# A nanobody against a DUF2849 domain

## The starting interface

The starting design was a 126-residue nanobody (VHH) set against a DUF2849 domain-containing protein from a Rhodospirillaceae bacterium. All structures and outcomes described here were computed rather than measured, and real binding may differ.

Target sequence: MKSPQVITANRLKDGDVVYLTPENKWSEKIDDAIVARSDEDIAAFMTIAKQAIKDLEIIDPYEFDVEHSGKELKPISMREIIRAAGPTIRRDLGKQARNE

Starting nanobody: QVQLQESGGGLVAAGGSLRLSCAASGNTSGIFAMGWYRQAPGKERELVASILSSGTTYYADSVKGRFTISRDNAKNTVYLAMASLKPEDTAVYYCAAVRLSDVTSGLNSEEGFSYWGQGTQVTVSS

Co-folded model of the target and the binder:
Amino acid sequence: MKSPQVITANRLKDGDVVYLTPENKWSEKIDDAIVARSDEDIAAFMTIAKQAIKDLEIIDPYEFDVEHSGKELKPISMREIIRAAGPTIRRDLGKQARNE
Amino acid sequence: QVQLQESGGGLVAAGGSLRLSCAASGNTSGIFAMGWYRQAPGKERELVASILSSGTTYYADSVKGRFTISRDNAKNTVYLAMASLKPEDTAVYYCAAVRLSDVTSGLNSEEGFSYWGQGTQVTVSS
Repeated sequence: MKSPQVITANRLKDGDVVYLTPENKWSEKIDDAIVARSDEDIAAFMTIAKQAIKDLEIIDPYEFDVEHSGKELKPISMREIIRAAGPTIRRDLGKQARNE
Repeated sequence: QVQLQESGGGLVAAGGSLRLSCAASGNTSGIFAMGWYRQAPGKERELVASILSSGTTYYADSVKGRFTISRDNAKNTVYLAMASLKPEDTAVYYCAAVRLSDVTSGLNSEEGFSYWGQGTQVTVSS
């Protein structure tokens, strides 16, 4: 069984770290992400991401491994844990500037 | 090239249950996603639930916890088990599908599904 993965990118207009959702949108919240469980899922989601690049919504899409912690999605790698806290990385010390 | 046939609709009392089925036939190789939409009188068609060939599911908020989508890949059939039905669930329910090769920009949008059934009526009486 393939490890669960999600698709991340950076939003073109502000550089925020975002994740592909089931509604074919890009959310700053990793817990909104659609989970890929097969190579076919990744192929489909990357095709959607490539169209989003053409539509000037995002740049640099890629997949990465996650695990479930209850209902939450947790990245396996520290790089992606840090990215999931951004753009709130400046709020990164545990704080958010806006109500989310 | 893919034909979808729904079944299992009908009249049911509020609080009751129904199970919808949708069988795909024709060129069913590579069907990636299947789902259920519904359209109530005077309303726009809305996504109810979808399921990928991998088993990943999505549910509209209005049906979470009450409806369960499932899939038999060997039979190219998707099911929608509906429980705790409410009069608000009254609608024509449509099956939809897309092949992996046809995926473009719209997973879980109407534009993201290439094939549609003719619909089955579900009526929930109070």

Residues are numbered sequentially along each chain, not by an antibody scheme.

The nanobody lay across a target helix and neighboring loops. From CDR1, F32 rested on target E40, D41 and A44. In CDR2, L52 met target F45, while S54, T56 and Y58 formed hydrogen bonds with target D41, the V35 backbone and E23, respectively. In CDR3, L100, V103 and L107 followed the helix from target E40 to I48. The binder's S105 backbone hydrogen-bonded to target N24, and binder N108 to the backbone of target P22.

Each candidate was made from, and compared with, the best design so far, called the reference.

## CDR3 and the nonpolar patch

The first candidate changed A to Q at position 33, S to R at 53 and N to F at 108. Judged against the start, its predicted hold was firmer, and it became the reference. R53 formed a salt bridge with target E40, where serine had made no lasting contact. F108 exchanged asparagine's hydrogen bond for packing against target P22, I34, F45 and I48, a nonpolar patch suited to an aromatic ring. The binder's T104 backbone also gained a hydrogen bond to target T47. Position 33 made no stable contact either way, but this candidate alone could not apportion the credit.

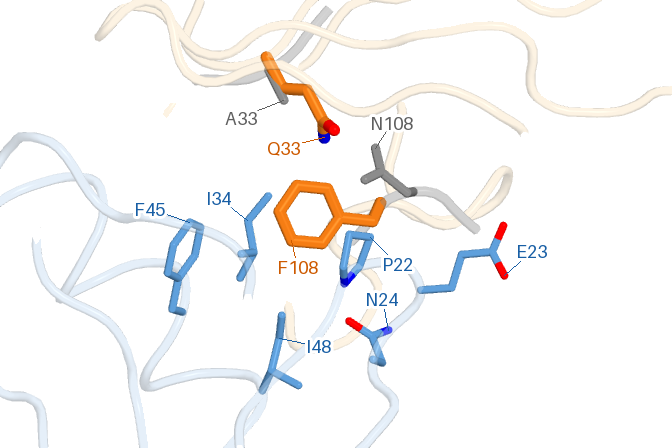
N to F at 108 and A to Q at 33 are shown with target P22, I34, F45 and I48, with old side chains gray, new ones orange and target residues blue. Each close-up shows one of several predicted models, with close polar atoms joined by dashes; the text goes by what most predictions agree on, which may be fewer bonds.

Changing L to Y at position 107 was expected to weaken the complex greatly. Leucine had covered target A44, F45 and I48. Tyrosine left A44, reached I34 and hydrogen-bonded to the target's T21 backbone, but binder F108 lost F45 and I48, and the bond to target T47 disappeared. The larger ring probably crowded its neighbor.

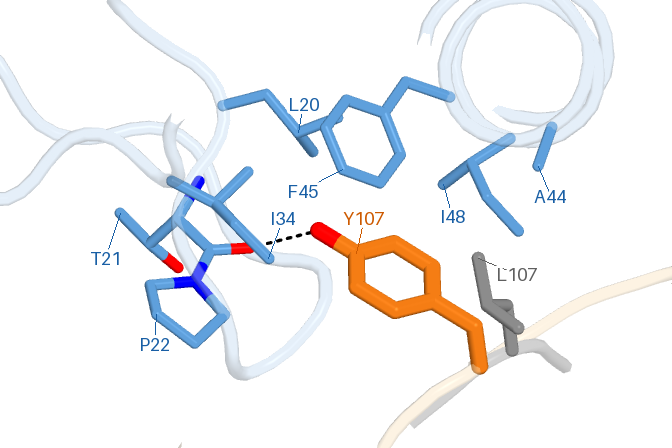
L to Y at 107 is shown with target T21, I34, A44, F45 and I48.

A candidate combining Q to T at position 33, V to I at 103 and F to Y at 108 was classed as strongly affinity-reducing in the prediction. Residue 103 shifted from target A44 to I48, and Y108 kept target P22 and I34 but lost F45 and I48. A hydroxyl may have been unwelcome in that patch, although its effect was not isolated.

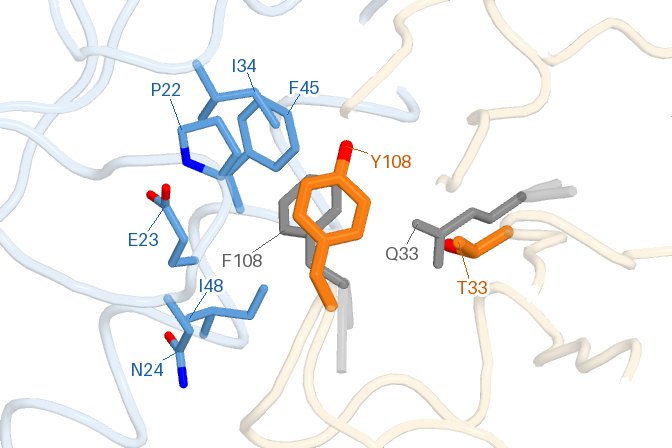
F to Y at 108 and Q to T at 33 are shown with target P22, I34, F45 and I48.

## The polar margins and the acidic end of the helix

With Y to N at position 58 and S to G at 105, the modelled hold was about as firm as that of the reference, which was retained. N58 kept target P22 but gave up E23. Serine had engaged target N24 and Q51, which glycine merely grazed, while the binder's F108 backbone picked up a hydrogen bond to N24. A level result from paired mutations could conceal opposing effects.

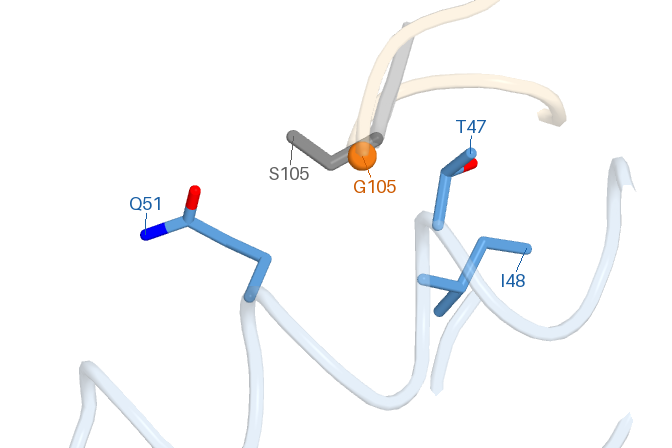
S to G at 105 is shown with target T47, I48 and Q51.

Changing F to N at position 32 and T to V at 56 was expected to leave the complex much weaker. N32 retained target E40 but no longer covered D41 and A44. Valine still lay against target I34 and R37 but, lacking threonine's hydroxyl, lost the hydrogen bonds to R37 and the V35 backbone. Either loss could have mattered.

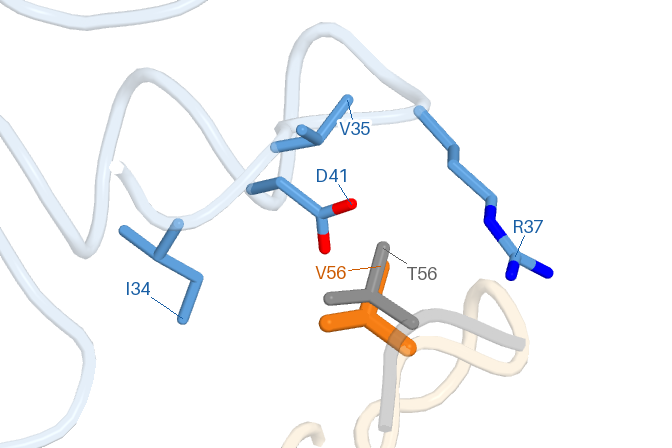
T to V at 56 is shown with target I34, V35, R37 and D41.

The reversion of R to S at position 53 was predicted to be affinity-reducing. The salt bridge to target E40 vanished, as did the hydrogen bonds from binder T56 to target R37 and from binder T104 to target T47. This isolated a contribution from arginine, most plausibly its long reach toward an opposite charge.

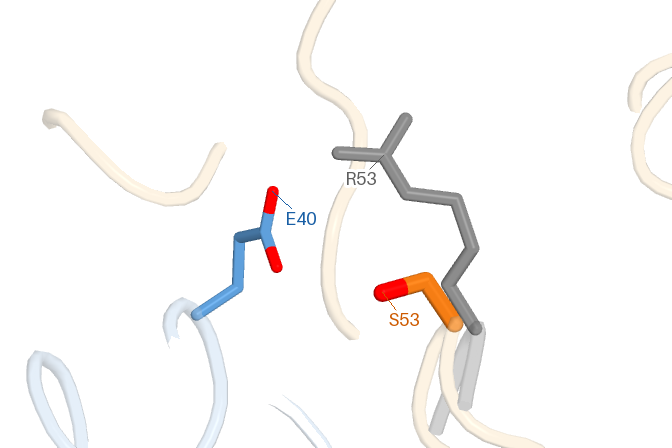
R to S at 53 is shown with target E40.

The next candidate carried L to W at position 52, R to Q at 53 and T to A at 56. Against the reference, its computed hold was far looser. It could not be placed reliably, so its contacts were unknown. The mutations added bulk where leucine had met target F45, and removed both the charge facing target E40 and the hydroxyl serving V35 and R37.

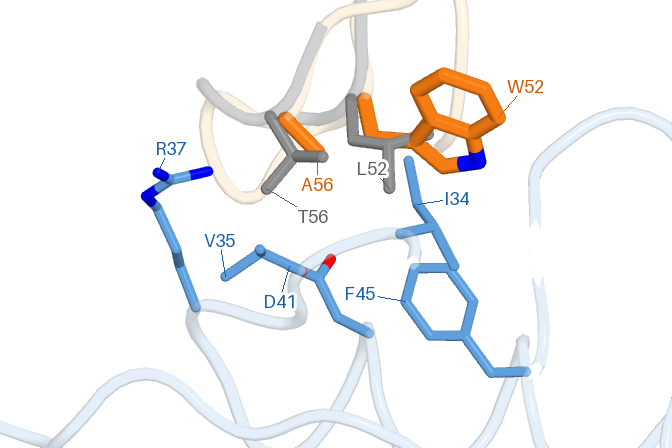
T to A at 56 and L to W at 52 are overlaid on the reference pose, with target I34, V35, R37 and F45.

Taken alone, Y to N at position 58 was expected to strengthen the complex, and it was carried forward. Asparagine kept target P22 while losing tyrosine's packing and hydrogen bond with E23, so the contacts did not explain the gain. The result suggested that glycine at binder position 105 had earlier cancelled this benefit.

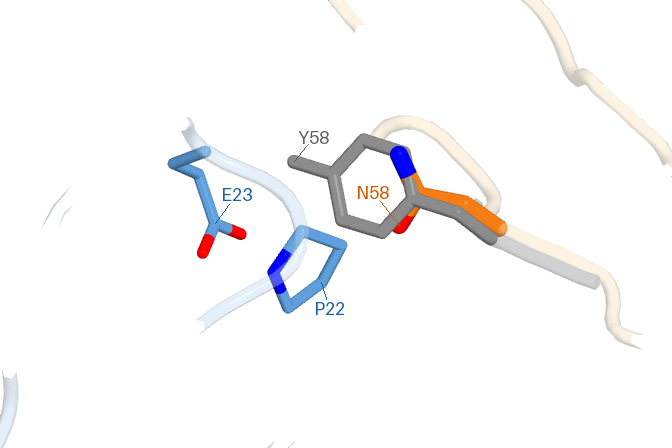
Y to N at 58 is shown with target P22 and E23.

The mutation of F to H at position 32 was modelled as affinity-reducing. Histidine stayed on target E40 and hydrogen-bonded to D41, but lost phenylalanine's packing against D41 and A44. As with asparagine, a more polar residue covered less of the helix, and the new bond apparently did not compensate.

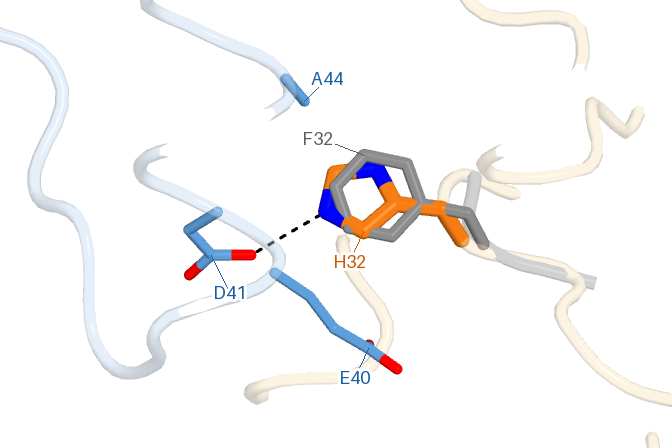
F to H at 32 is shown with target E40, D41 and A44.

With L to I at position 100 and G to N at 106, the predicted hold was firmer, and both mutations entered the reference. Isoleucine lay against target E40 as leucine had, and residue 106 still only brushed target N24. Both changes could restrict the flexibility of CDR3, but the contacts gave no explanation and favored neither mutation.

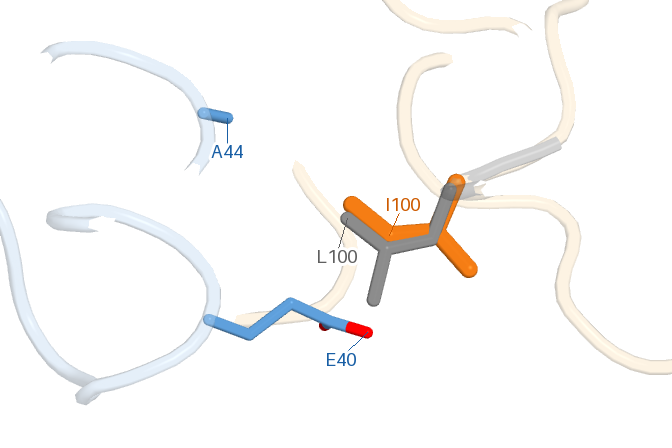
L to I at 100 is shown with target E40 and A44.

## CDR2 and CDR3 around target F45

Changing L to Y at position 52, V to I at 103 and S to Y at 105 was expected to weaken the complex severely. No dependable arrangement emerged. The original residues had met target F45, A44, and N24 with Q51, respectively. Every replacement was larger, so crowding was plausible, though its source could not be identified.

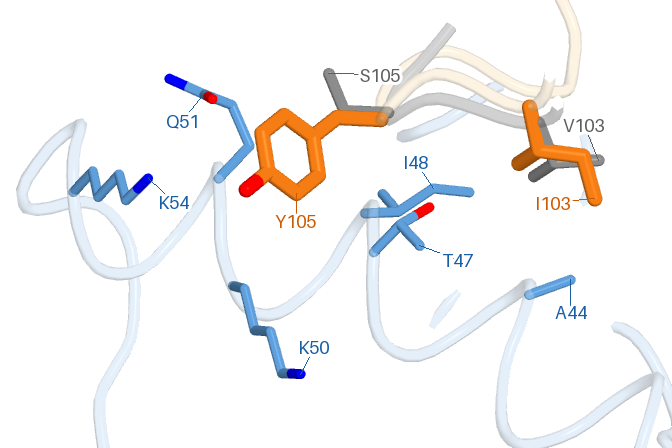
S to Y at 105 and V to I at 103 are overlaid on the reference pose, with target A44, T47, I48 and Q51.

L to Y at position 107, made in the updated reference, was computed to be strongly affinity-reducing. Tyrosine retained target F45 and I48 but lost A44, and the bond to target T47 broke again. This time binder F108 kept its contacts and added target T21 and E23, so its displacement could not explain both results. A poorer fit along the helix was the likelier common cause.

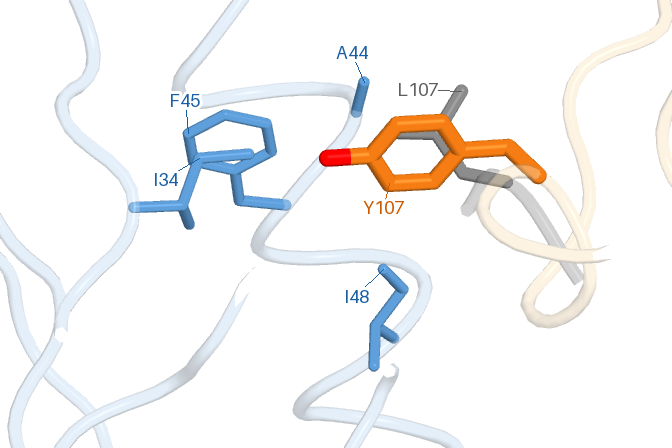
L to Y at 107 is shown with target I34, A44, F45 and I48.

After L to T at position 52, the modelled hold was far looser than the reference's. This single mutation left the nanobody's placement uncertain. Leucine had lain against target F45, and the shorter, more polar threonine presumably could not cover that ring as well.

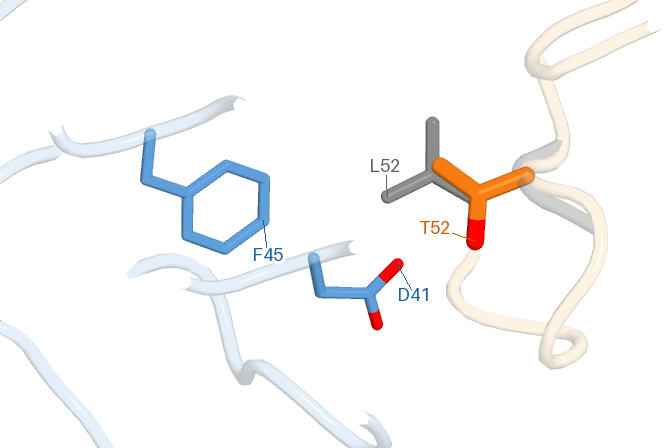
L to T at 52 is overlaid on the reference pose, with target D41 and F45.

Together, R to P at position 53, N to Y at 58 and F to N at 108 were expected to weaken the complex greatly. Y58 and N108 recovered their original hydrogen bonds to target E23 and P22, but the salt bridge to target E40 and the aromatic cover over the nonpolar patch were gone. The candidate undid several earlier changes, and proline may also have strained CDR2.

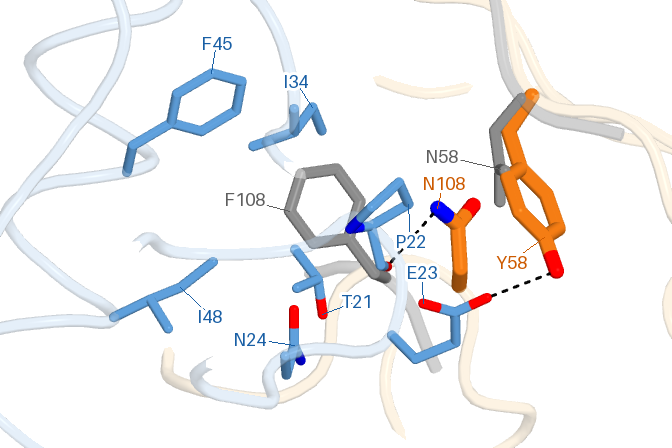
F to N at 108 and N to Y at 58 are shown with target P22, E23, I34, F45 and I48.

The mutation of F to I at position 108 was classed as strongly affinity-reducing by the prediction. Isoleucine touched target P22 and I34 but lost N24, F45 and I48, and the bond to target T47 went too. Nonpolar character alone was evidently insufficient. Phenylalanine seemed to span the target's loops and helix as isoleucine, tyrosine and asparagine had not.

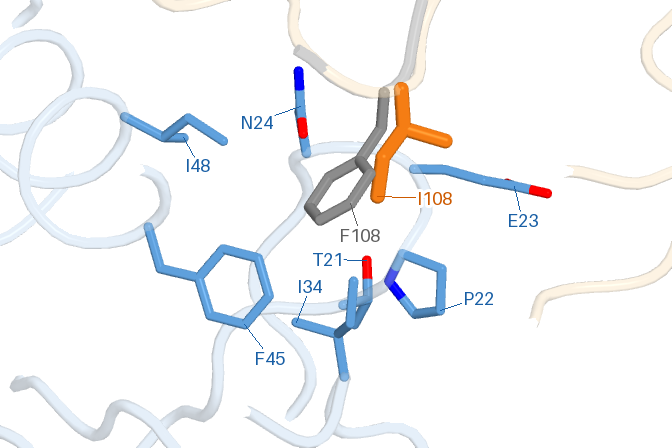
F to I at 108 is shown with target P22, N24, I34, F45 and I48.

With L to G at position 107 and S to G at 109, the computed hold was much looser, and no trustworthy pose was found. Leucine had covered target A44, F45 and I48, whereas serine had only skimmed target N24. Removing leucine was therefore the likelier cause, although added loop flexibility could have contributed.

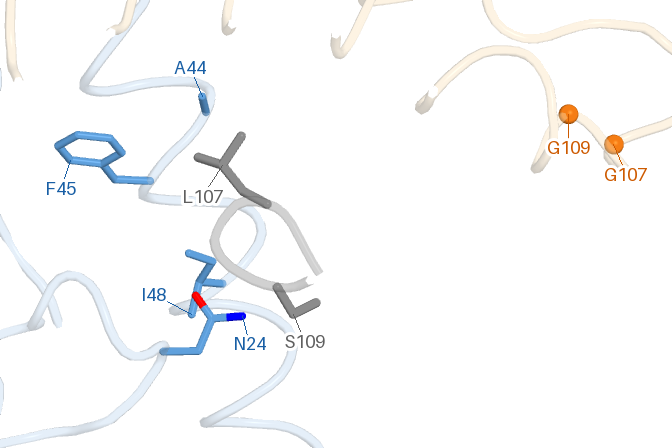
L to G at 107 and S to G at 109 are overlaid on the reference pose, with target N24, A44, F45 and I48.

Changing S to F at position 54, T to L at 57 and S to R at 109 was expected to give a far weaker complex. Its geometry was too uncertain to interpret. S54 had sat against target R37 and hydrogen-bonded to D41, while T57 and S109 had scarcely reached target I34 and N24. A bulky ring at the polar site was a reasonable, unproven suspect.

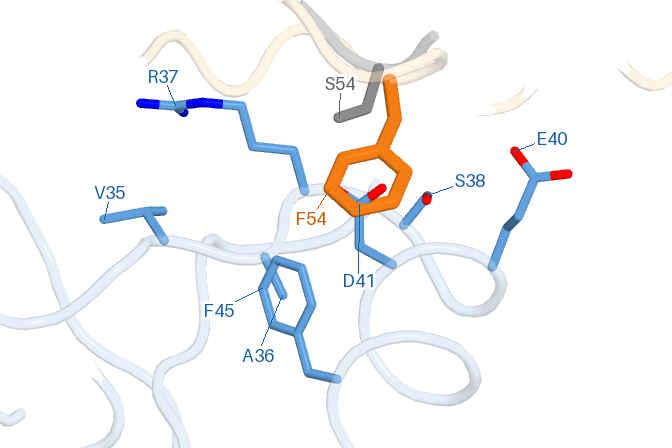
S to F at 54 is overlaid on the reference pose, with target R37, E40 and D41.

## The whole interface

The best design carried A to Q at position 33, S to R at 53, Y to N at 58, L to I at 100, G to N at 106 and N to F at 108. It was predicted to bind far better than the start, with a confidently modelled interface.

Final nanobody: QVQLQESGGGLVAAGGSLRLSCAASGNTSGIFQMGWYRQAPGKERELVASILRSGTTNYADSVKGRFTISRDNAKNTVYLAMASLKPEDTAVYYCAAVRISDVTSNLFSEEGFSYWGQGTQVTVSS

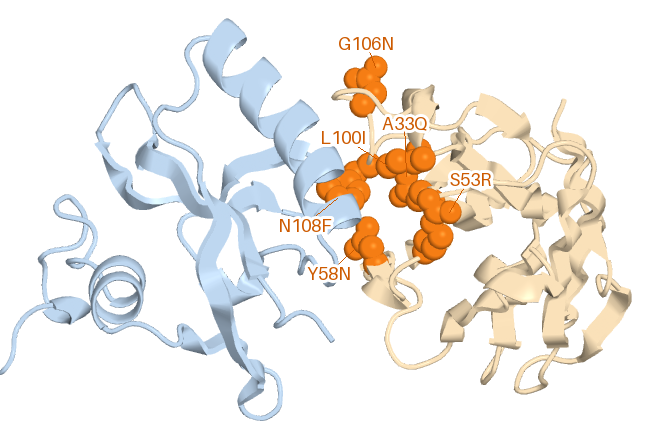
The final complex is shown with the target pale blue, the binder pale orange and side chains that differ from the start as orange spheres.

The predictions favored a closely fitted nonpolar center around target F45 and I48, supplied by leucines at binder positions 52 and 107 and phenylalanine at 108. Toward the acidic end of the helix, they favored phenylalanine at 32 for coverage and arginine at 53 opposite target E40. Small hydroxyl-bearing residues at 54 and 56 appeared to suit target D41, V35 and R37, though that evidence came only from combined mutations. Asparagine was preferred to tyrosine at 58, and binder I100 and N106 were supported as a pair.

The predictions argued against threonine at 52, tyrosine at 107, isoleucine at 108 and combinations that put aromatic bulk at 52 or 54. They also discouraged trading packing for a hydrogen bond at 32, 107 or 108.